Editing an antibody Fv against a DUF1330 domain-containing protein

The starting design was an antibody Fv that sat on a mostly helical patch of a DUF1330 domain-containing protein from Actinomycetes. All structures and binding changes here were computed, not measured in the lab.

Target: MAARDDSQNDHLLCCLLWAREGRLQDLHDYEDAVLAFLPDHGAEVSLRVFGDGTETDPVEVQLLRFPDPRAVEVFVADPRRGALSGERERAVARTVTFPVTVPAARGAGVAGS

Starting design: VH: QVQLQESGPGLVKPSETLSLTCTVSGFSVGDYDWHWVRQAPGKGLEWLGVIDYEFITLYNTPFTSRLTISVDTSKNQFSLKLSSVTAADTAVYYCARDYDGAFDHWGQGTLVTVSS VL: EIVLTQSPDFQSVTPKEKVTITCRASQSVSKYLHWYQQKPDQSPKLLIKHASKLESGIPSRFSGSGSGTDFTLTINSLEAEDAATYYCQQASSYPLTFGQGTKLEIK

Numbering is sequential along each chain. Binder residues are marked heavy or light, and all others are the target's.

Heavy E54, I56 and L58 in CDR-H2 lay against E73, V76 and A77. Heavy Y32 and Y99 hydrogen-bonded to E89. In CDR-H3, the backbone of heavy G101 bonded to that of G82, while heavy D100 made a backbone hydrogen bond to S85 and sat near the like-charged E87. Light Y32, H50, Y94 and L96 together covered A77, P79, R80 and A83. Each mutant was built on and compared with the best design so far, called the template.

1. Against the template, heavy I56->V with light Y32->V was predicted to leave a far poorer binder. Heavy I56 had rested on E73 and V76, and light Y32 on R80 and A83. Valine may have been too short at either site, but the mutant could not be placed reliably.

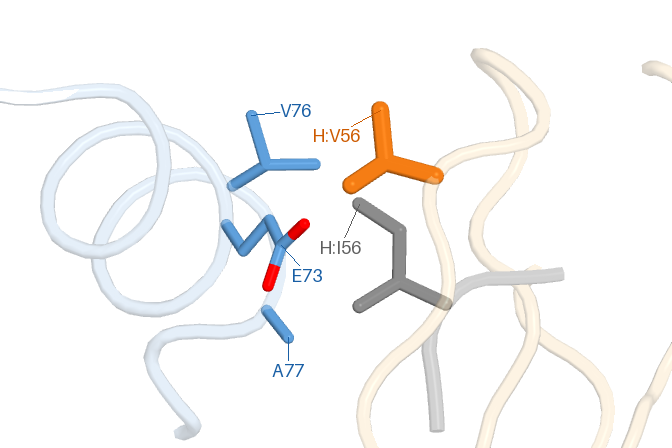
Heavy I56->V near E73, V76 and A77, with the old side chain gray, the new one orange and target residues blue. Here and below, any dashes link polar atoms that lie close in one sampled model; the text follows the consensus of the predictions, so the two can differ.

2. Predicted binding after heavy L58->P and light A91->I was about unchanged, and the template stayed. Proline only grazed A77, where leucine had packed, and isoleucine brushed P79, R80 and A83. Heavy I56 lost E73, perhaps offset by light Y32 reaching F37 and heavy D100 bonding to the G86 backbone.

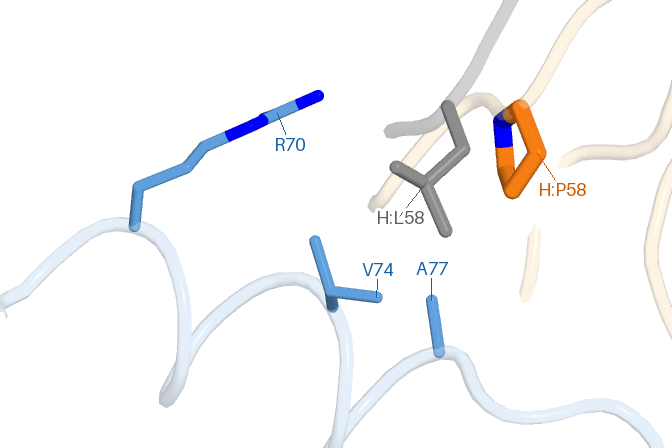
Heavy L58->P near R70, V74 and A77.

3. The heavy I56->L, light A91->L mutant performed far worse than the template in the prediction. No dependable pose emerged. Since light position 91 had accepted isoleucine, size alone seemed a poor explanation; leucine's different branching may have fitted badly there or against E73 and V76.

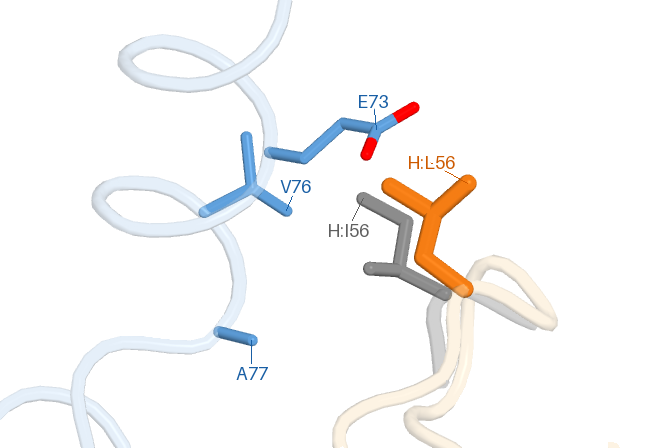
Heavy I56->L laid onto the earlier pose, near E73, V76 and A77.

4. With heavy E54->N and heavy L58->F engineered in, the Fv was expected to be a much looser partner. The old residues had packed against V76 and A77, respectively. A rigid ring might have crowded A77, though the new placement was too uncertain to tell.

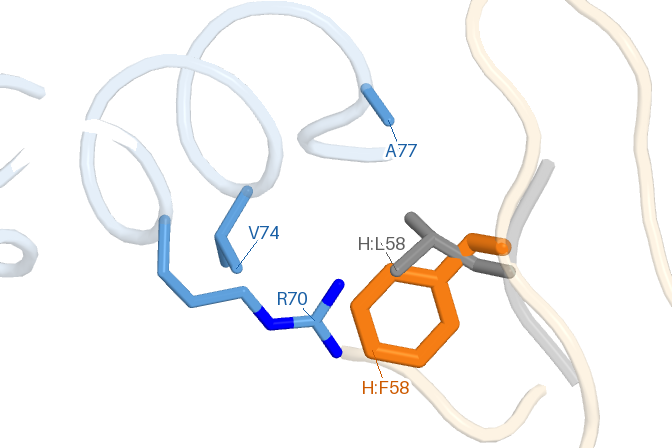
Heavy L58->F beside R70, V74 and A77.

5. For heavy D100->Y with light A91->F, computed binding was far lower. Tyrosine removed a negative charge near E87, which looked sensible, yet the mutant found no convincing pose. The phenylalanine may have been too large beside P79 and R80, but neither edit was tested alone.

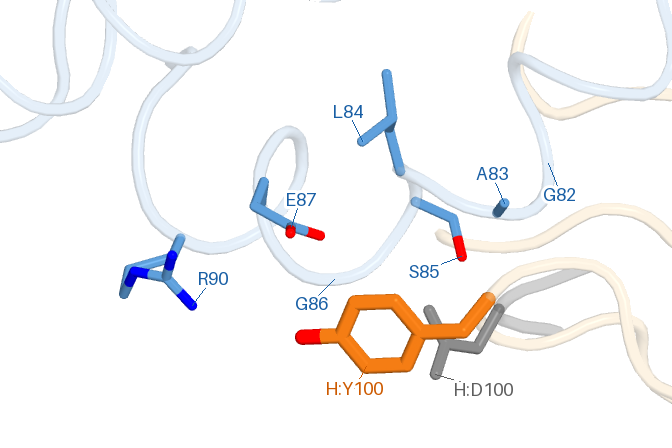
Heavy D100->Y near S85, G86 and E87.

6. In the heavy G101->F, light Y32->D mutant, modelled binding was greatly diminished. Its pose was unresolved. Glycine's lack of a side chain probably allowed the close backbone approach to G82, and aspartate, although opposite in charge to R80, offered little of tyrosine's packing surface.

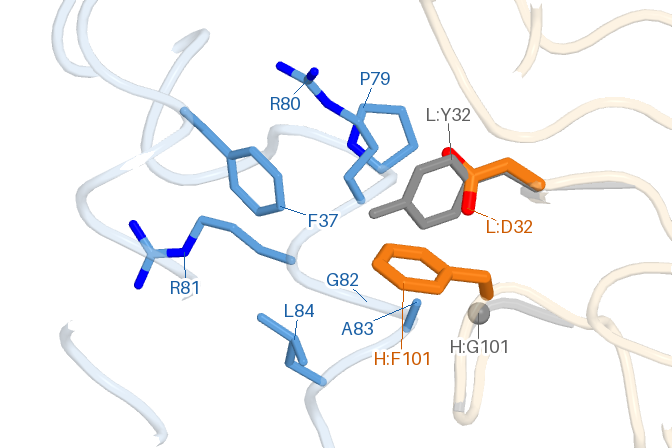
Heavy G101->F and light Y32->D laid onto the earlier pose, near R80, G82 and A83.

7. Heavy E54->L with heavy D98->E was predicted to make a better binder, and this became the template. The pose shifted, and heavy L54 lay on strand residues T95 and T97, whose methyl groups plausibly suited leucine; the glutamate had been against V76. Heavy position 98 still only skimmed G82. Heavy D31 gained a backbone hydrogen bond to R88, heavy Y32 packed against E89 and heavy D52 against V76, while heavy I56 left E73 and light Y32 left R80 and A83. Neither edit could take sole credit.

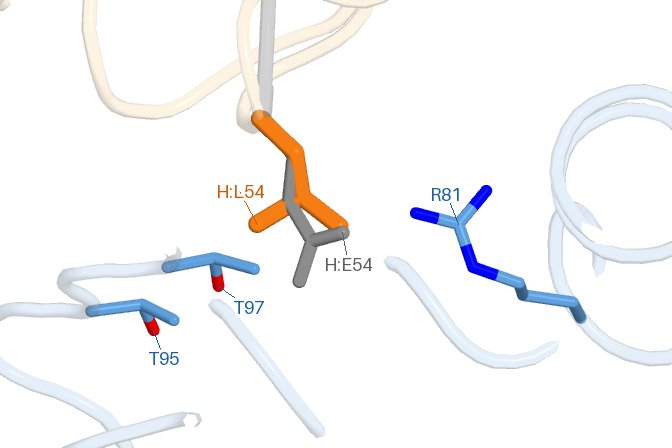
Heavy E54->L near R81, T95 and T97, with the old binder laid onto the new pose.

8. Predicted binding after heavy L58->I and light Y94->M improved, and both edits were carried forward. Heavy position 58 lay against E73 and V76 before and after, and light position 94 stayed on A77. A better nonpolar fit was possible, but the contacts did not explain the gain.

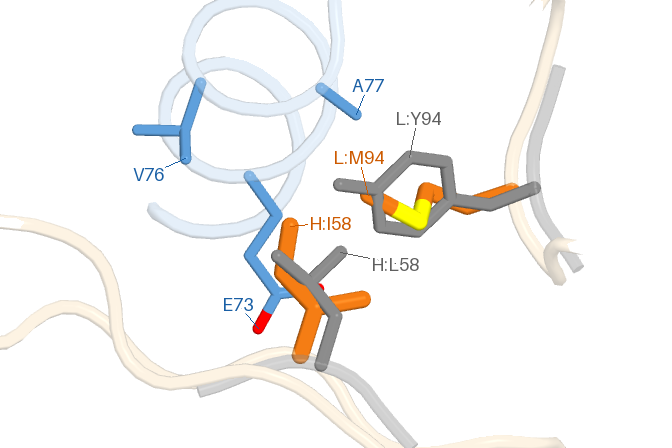
Heavy L58->I and light Y94->M with E73, V76 and A77.

9. The heavy D52->N, heavy D100->W mutant outperformed the template in the prediction and replaced it. Heavy position 52 traded its salt bridge with R81 and packing on V76 for a hydrogen bond to the V76 backbone, which an amide can donate. Heavy W100 kept the backbone bond to S85 and spread over G86 and E87, where a broad neutral ring probably fitted better than an acid. Heavy L54 reached V76 and light Y32 moved from P79 back to R80 and A83, while heavy Y53 lost T95 and light M94 lost A77.

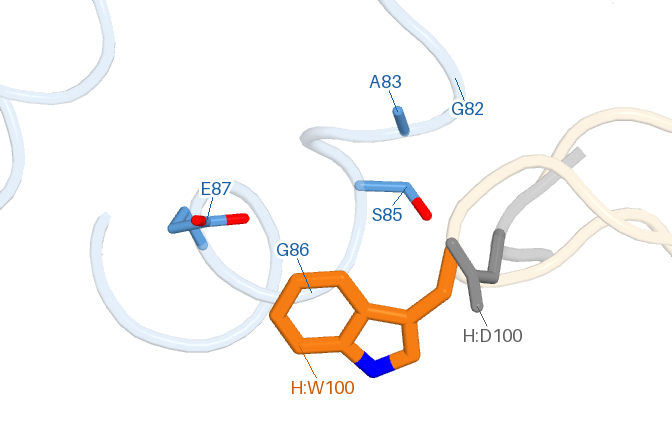
Heavy D100->W beside S85, G86 and E87.

10. With heavy Y32->R and light S93->N built in, a much looser partner was expected. Heavy Y32 had both hydrogen-bonded to and leaned on E89, whereas light S93 hardly met P79. No trustworthy pose remained, suggesting that an opposite charge might not substitute for the ring.

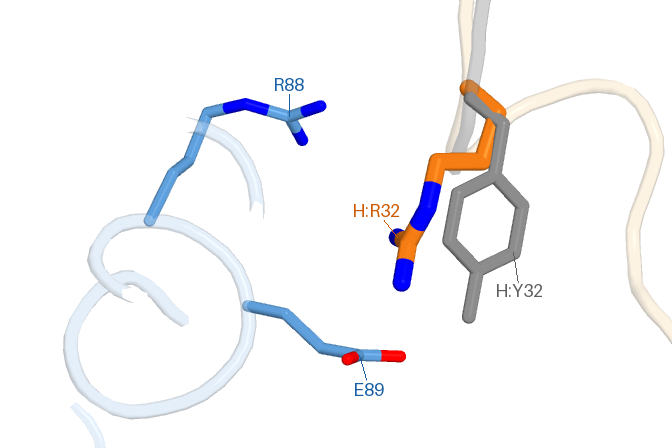
Heavy Y32->R laid onto the earlier pose, near R88 and E89.

11. For light S92->E with light S93->V, computed binding was steady, and neither edit was kept. Light position 92 still only brushed D78, P79 and R80, and light position 93 only P79. Both seemed too peripheral for these side chains to matter.

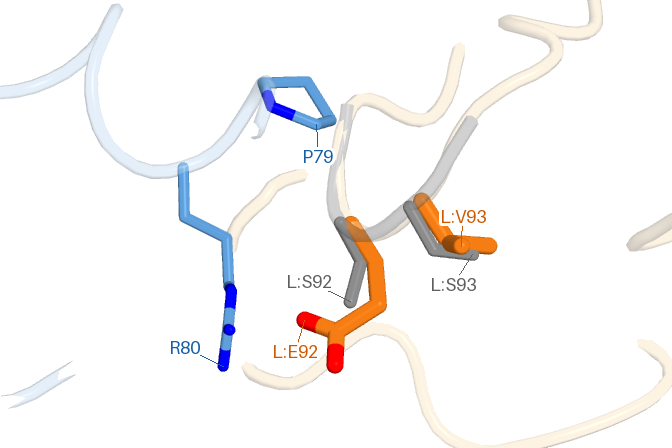
Light S92->E and light S93->V near P79 and R80.

12. In the heavy G101->S, light A91->G mutant, modelled binding was sharply diminished. The Fv had no clear placement. Even serine may have disturbed the backbone bond to G82, although glycine could also have made the light-chain loop too flexible.

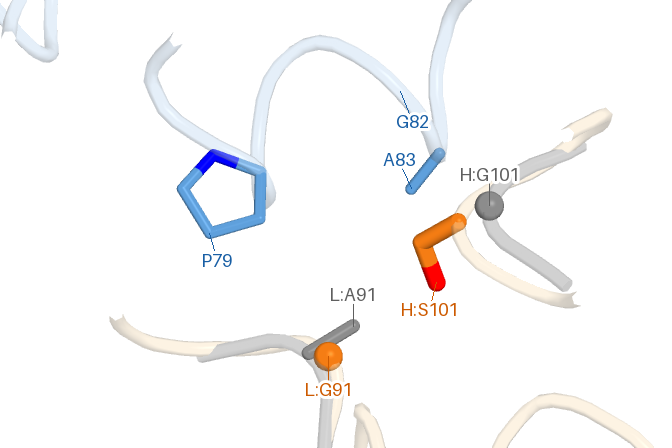
Heavy G101->S and light A91->G laid onto the earlier pose, near P79, G82 and A83.

13. Heavy N52->W with light A91->Y was predicted to leave a far poorer binder. The amide that bonded to the V76 backbone was gone, and large rings replaced smaller residues at both sites. Crowding was plausible, though no reliable structure showed it.

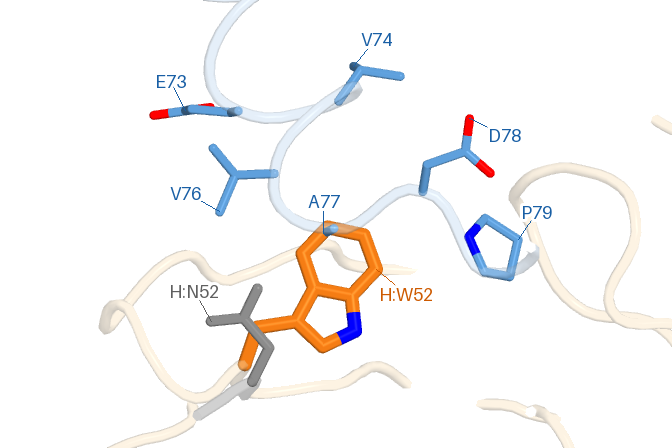
Heavy N52->W laid onto the earlier pose, near V76, A77 and P79.

14. Predicted binding after heavy D31->L and heavy Y99->F was about unchanged, so the template stood. Heavy position 31 bonded to R88 through its backbone, which leucine did too. Phenylalanine lost the hydrogen bond to E89 but still covered G86 and E89 and added S85, suggesting that the ring mattered more than the hydroxyl.

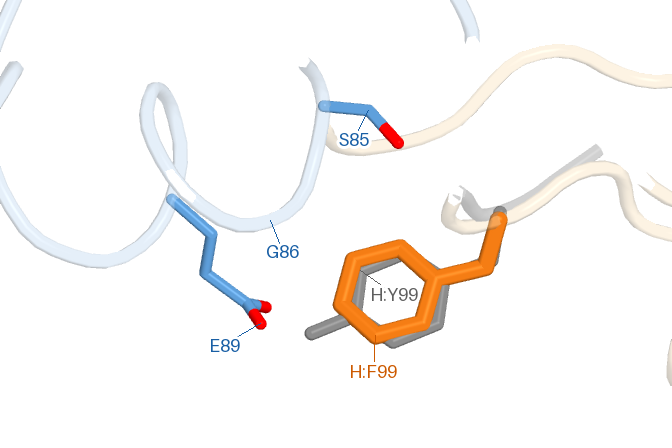
Heavy Y99->F with S85, G86 and E89.

15. The heavy W100->D, light S92->L mutant was computed to perform far worse than the template. Aspartate kept the backbone bond to S85 but gave up the packing over G86 and E87, a likely cost. Leucine only grazed A77 and P79. Among other rearrangements, heavy N52 lost its hydrogen bond to V76, heavy L54 left V76, and light M94 replaced heavy I58 on A77.

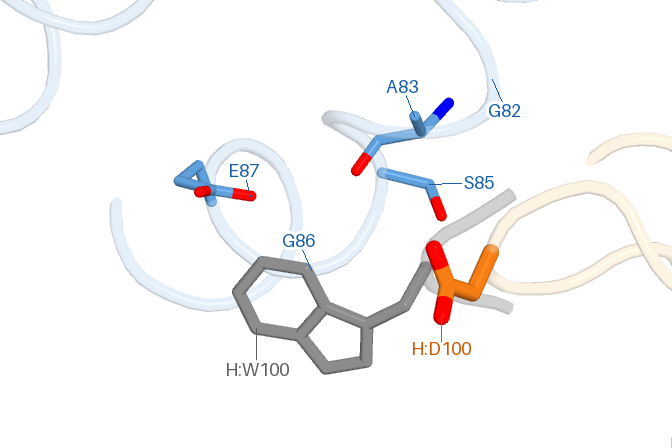
Heavy W100->D near S85, G86 and E87.

16. With heavy Y32->N and light Y32->W engineered in, the Fv was expected to be a far looser partner. Asparagine may have fallen short of E89, and tryptophan may have overfilled the space by R80 and A83. The pose was too doubtful to separate these possibilities.

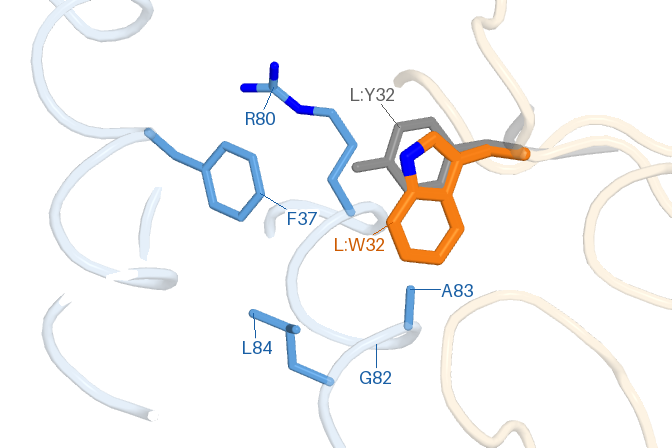
Light Y32->W laid onto the earlier pose, near F37, R80 and A83.

17. For heavy Y53->D with light Y32->Q, predicted binding was much lower. Heavy Y53 had hydrogen-bonded to R81 and rested against R88. An acid might seem suited to those arginines, but no settled pose emerged, and losing either aromatic ring may have outweighed any attraction.

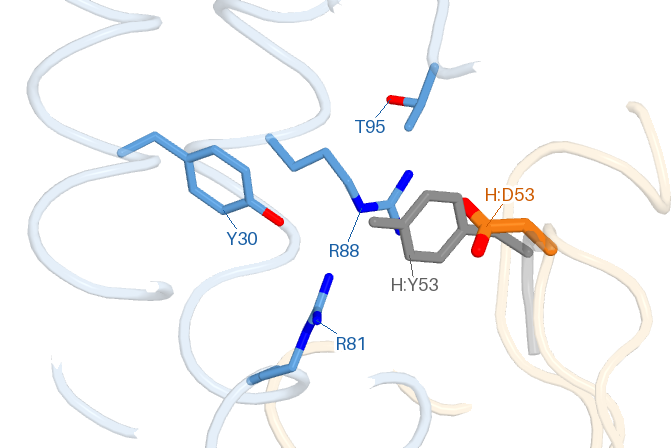
Heavy Y53->D laid onto the earlier pose, near R81, R88 and T95.

18. In the heavy W100->D, light M94->Y mutant, modelled binding was diminished. Tyrosine regained its hydrogen bond to the A77 backbone, but aspartate lost both the S85 bond and the packing on G86 and E87. Heavy Y53 also lost its bond to R81. Together with mutants 9 and 15, this pointed to tryptophan's value, without isolating it.

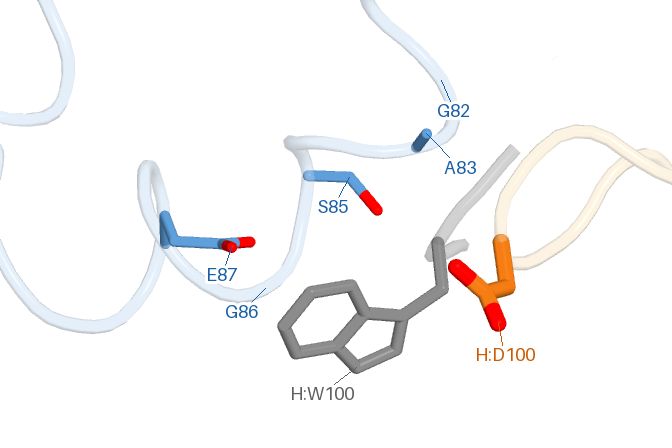
Heavy W100->D beside G82, A83, S85, G86 and E87.

The best design was mutant 9, predicted to bind far better than the start. It carried heavy D52->N, E54->L, L58->I, D98->E and D100->W, plus light Y94->M.

Final design: VH: QVQLQESGPGLVKPSETLSLTCTVSGFSVGDYDWHWVRQAPGKGLEWLGVINYLFITIYNTPFTSRLTISVDTSKNQFSLKLSSVTAADTAVYYCAREYWGAFDHWGQGTLVTVSS VL: EIVLTQSPDFQSVTPKEKVTITCRASQSVSKYLHWYQQKPDQSPKLLIKHASKLESGIPSRFSGSGSGTDFTLTINSLEAEDAATYYCQQASSMPLTFGQGTKLEIK

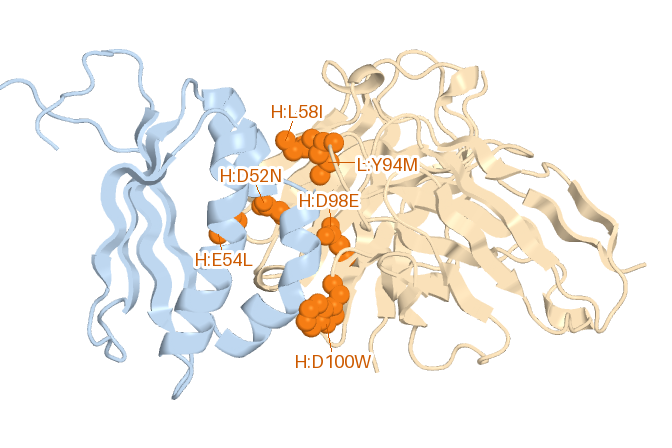
The whole final complex, with the target pale blue, the binder pale orange and side chains that differ from the start as orange spheres.

The predictions favored aromatic and nonpolar packing on this target, held by hydrogen bonds that often involved backbone. That meant tryptophan at heavy 100 over G86 and E87, glycine at heavy 101 against G82, tyrosine at heavy 32 and either tyrosine or phenylalanine at heavy 99 on E89, and tyrosine at heavy 53 by R81 and R88. Asparagine at heavy 52 served the V76 backbone, while aliphatic residues at heavy 54, 56 and 58 covered E73, V76, A77 and T95. Light Y32, H50, M94 and L96 completed the cover of P79, R80 and A83.

Since edits came in pairs, the warnings were inferences too. The predictions disfavored an acid at heavy 100, a side chain at heavy 101, aromatic rings at light 91, replacing light Y32, and trading an interface tyrosine for a charge simply because the opposite charge lay nearby.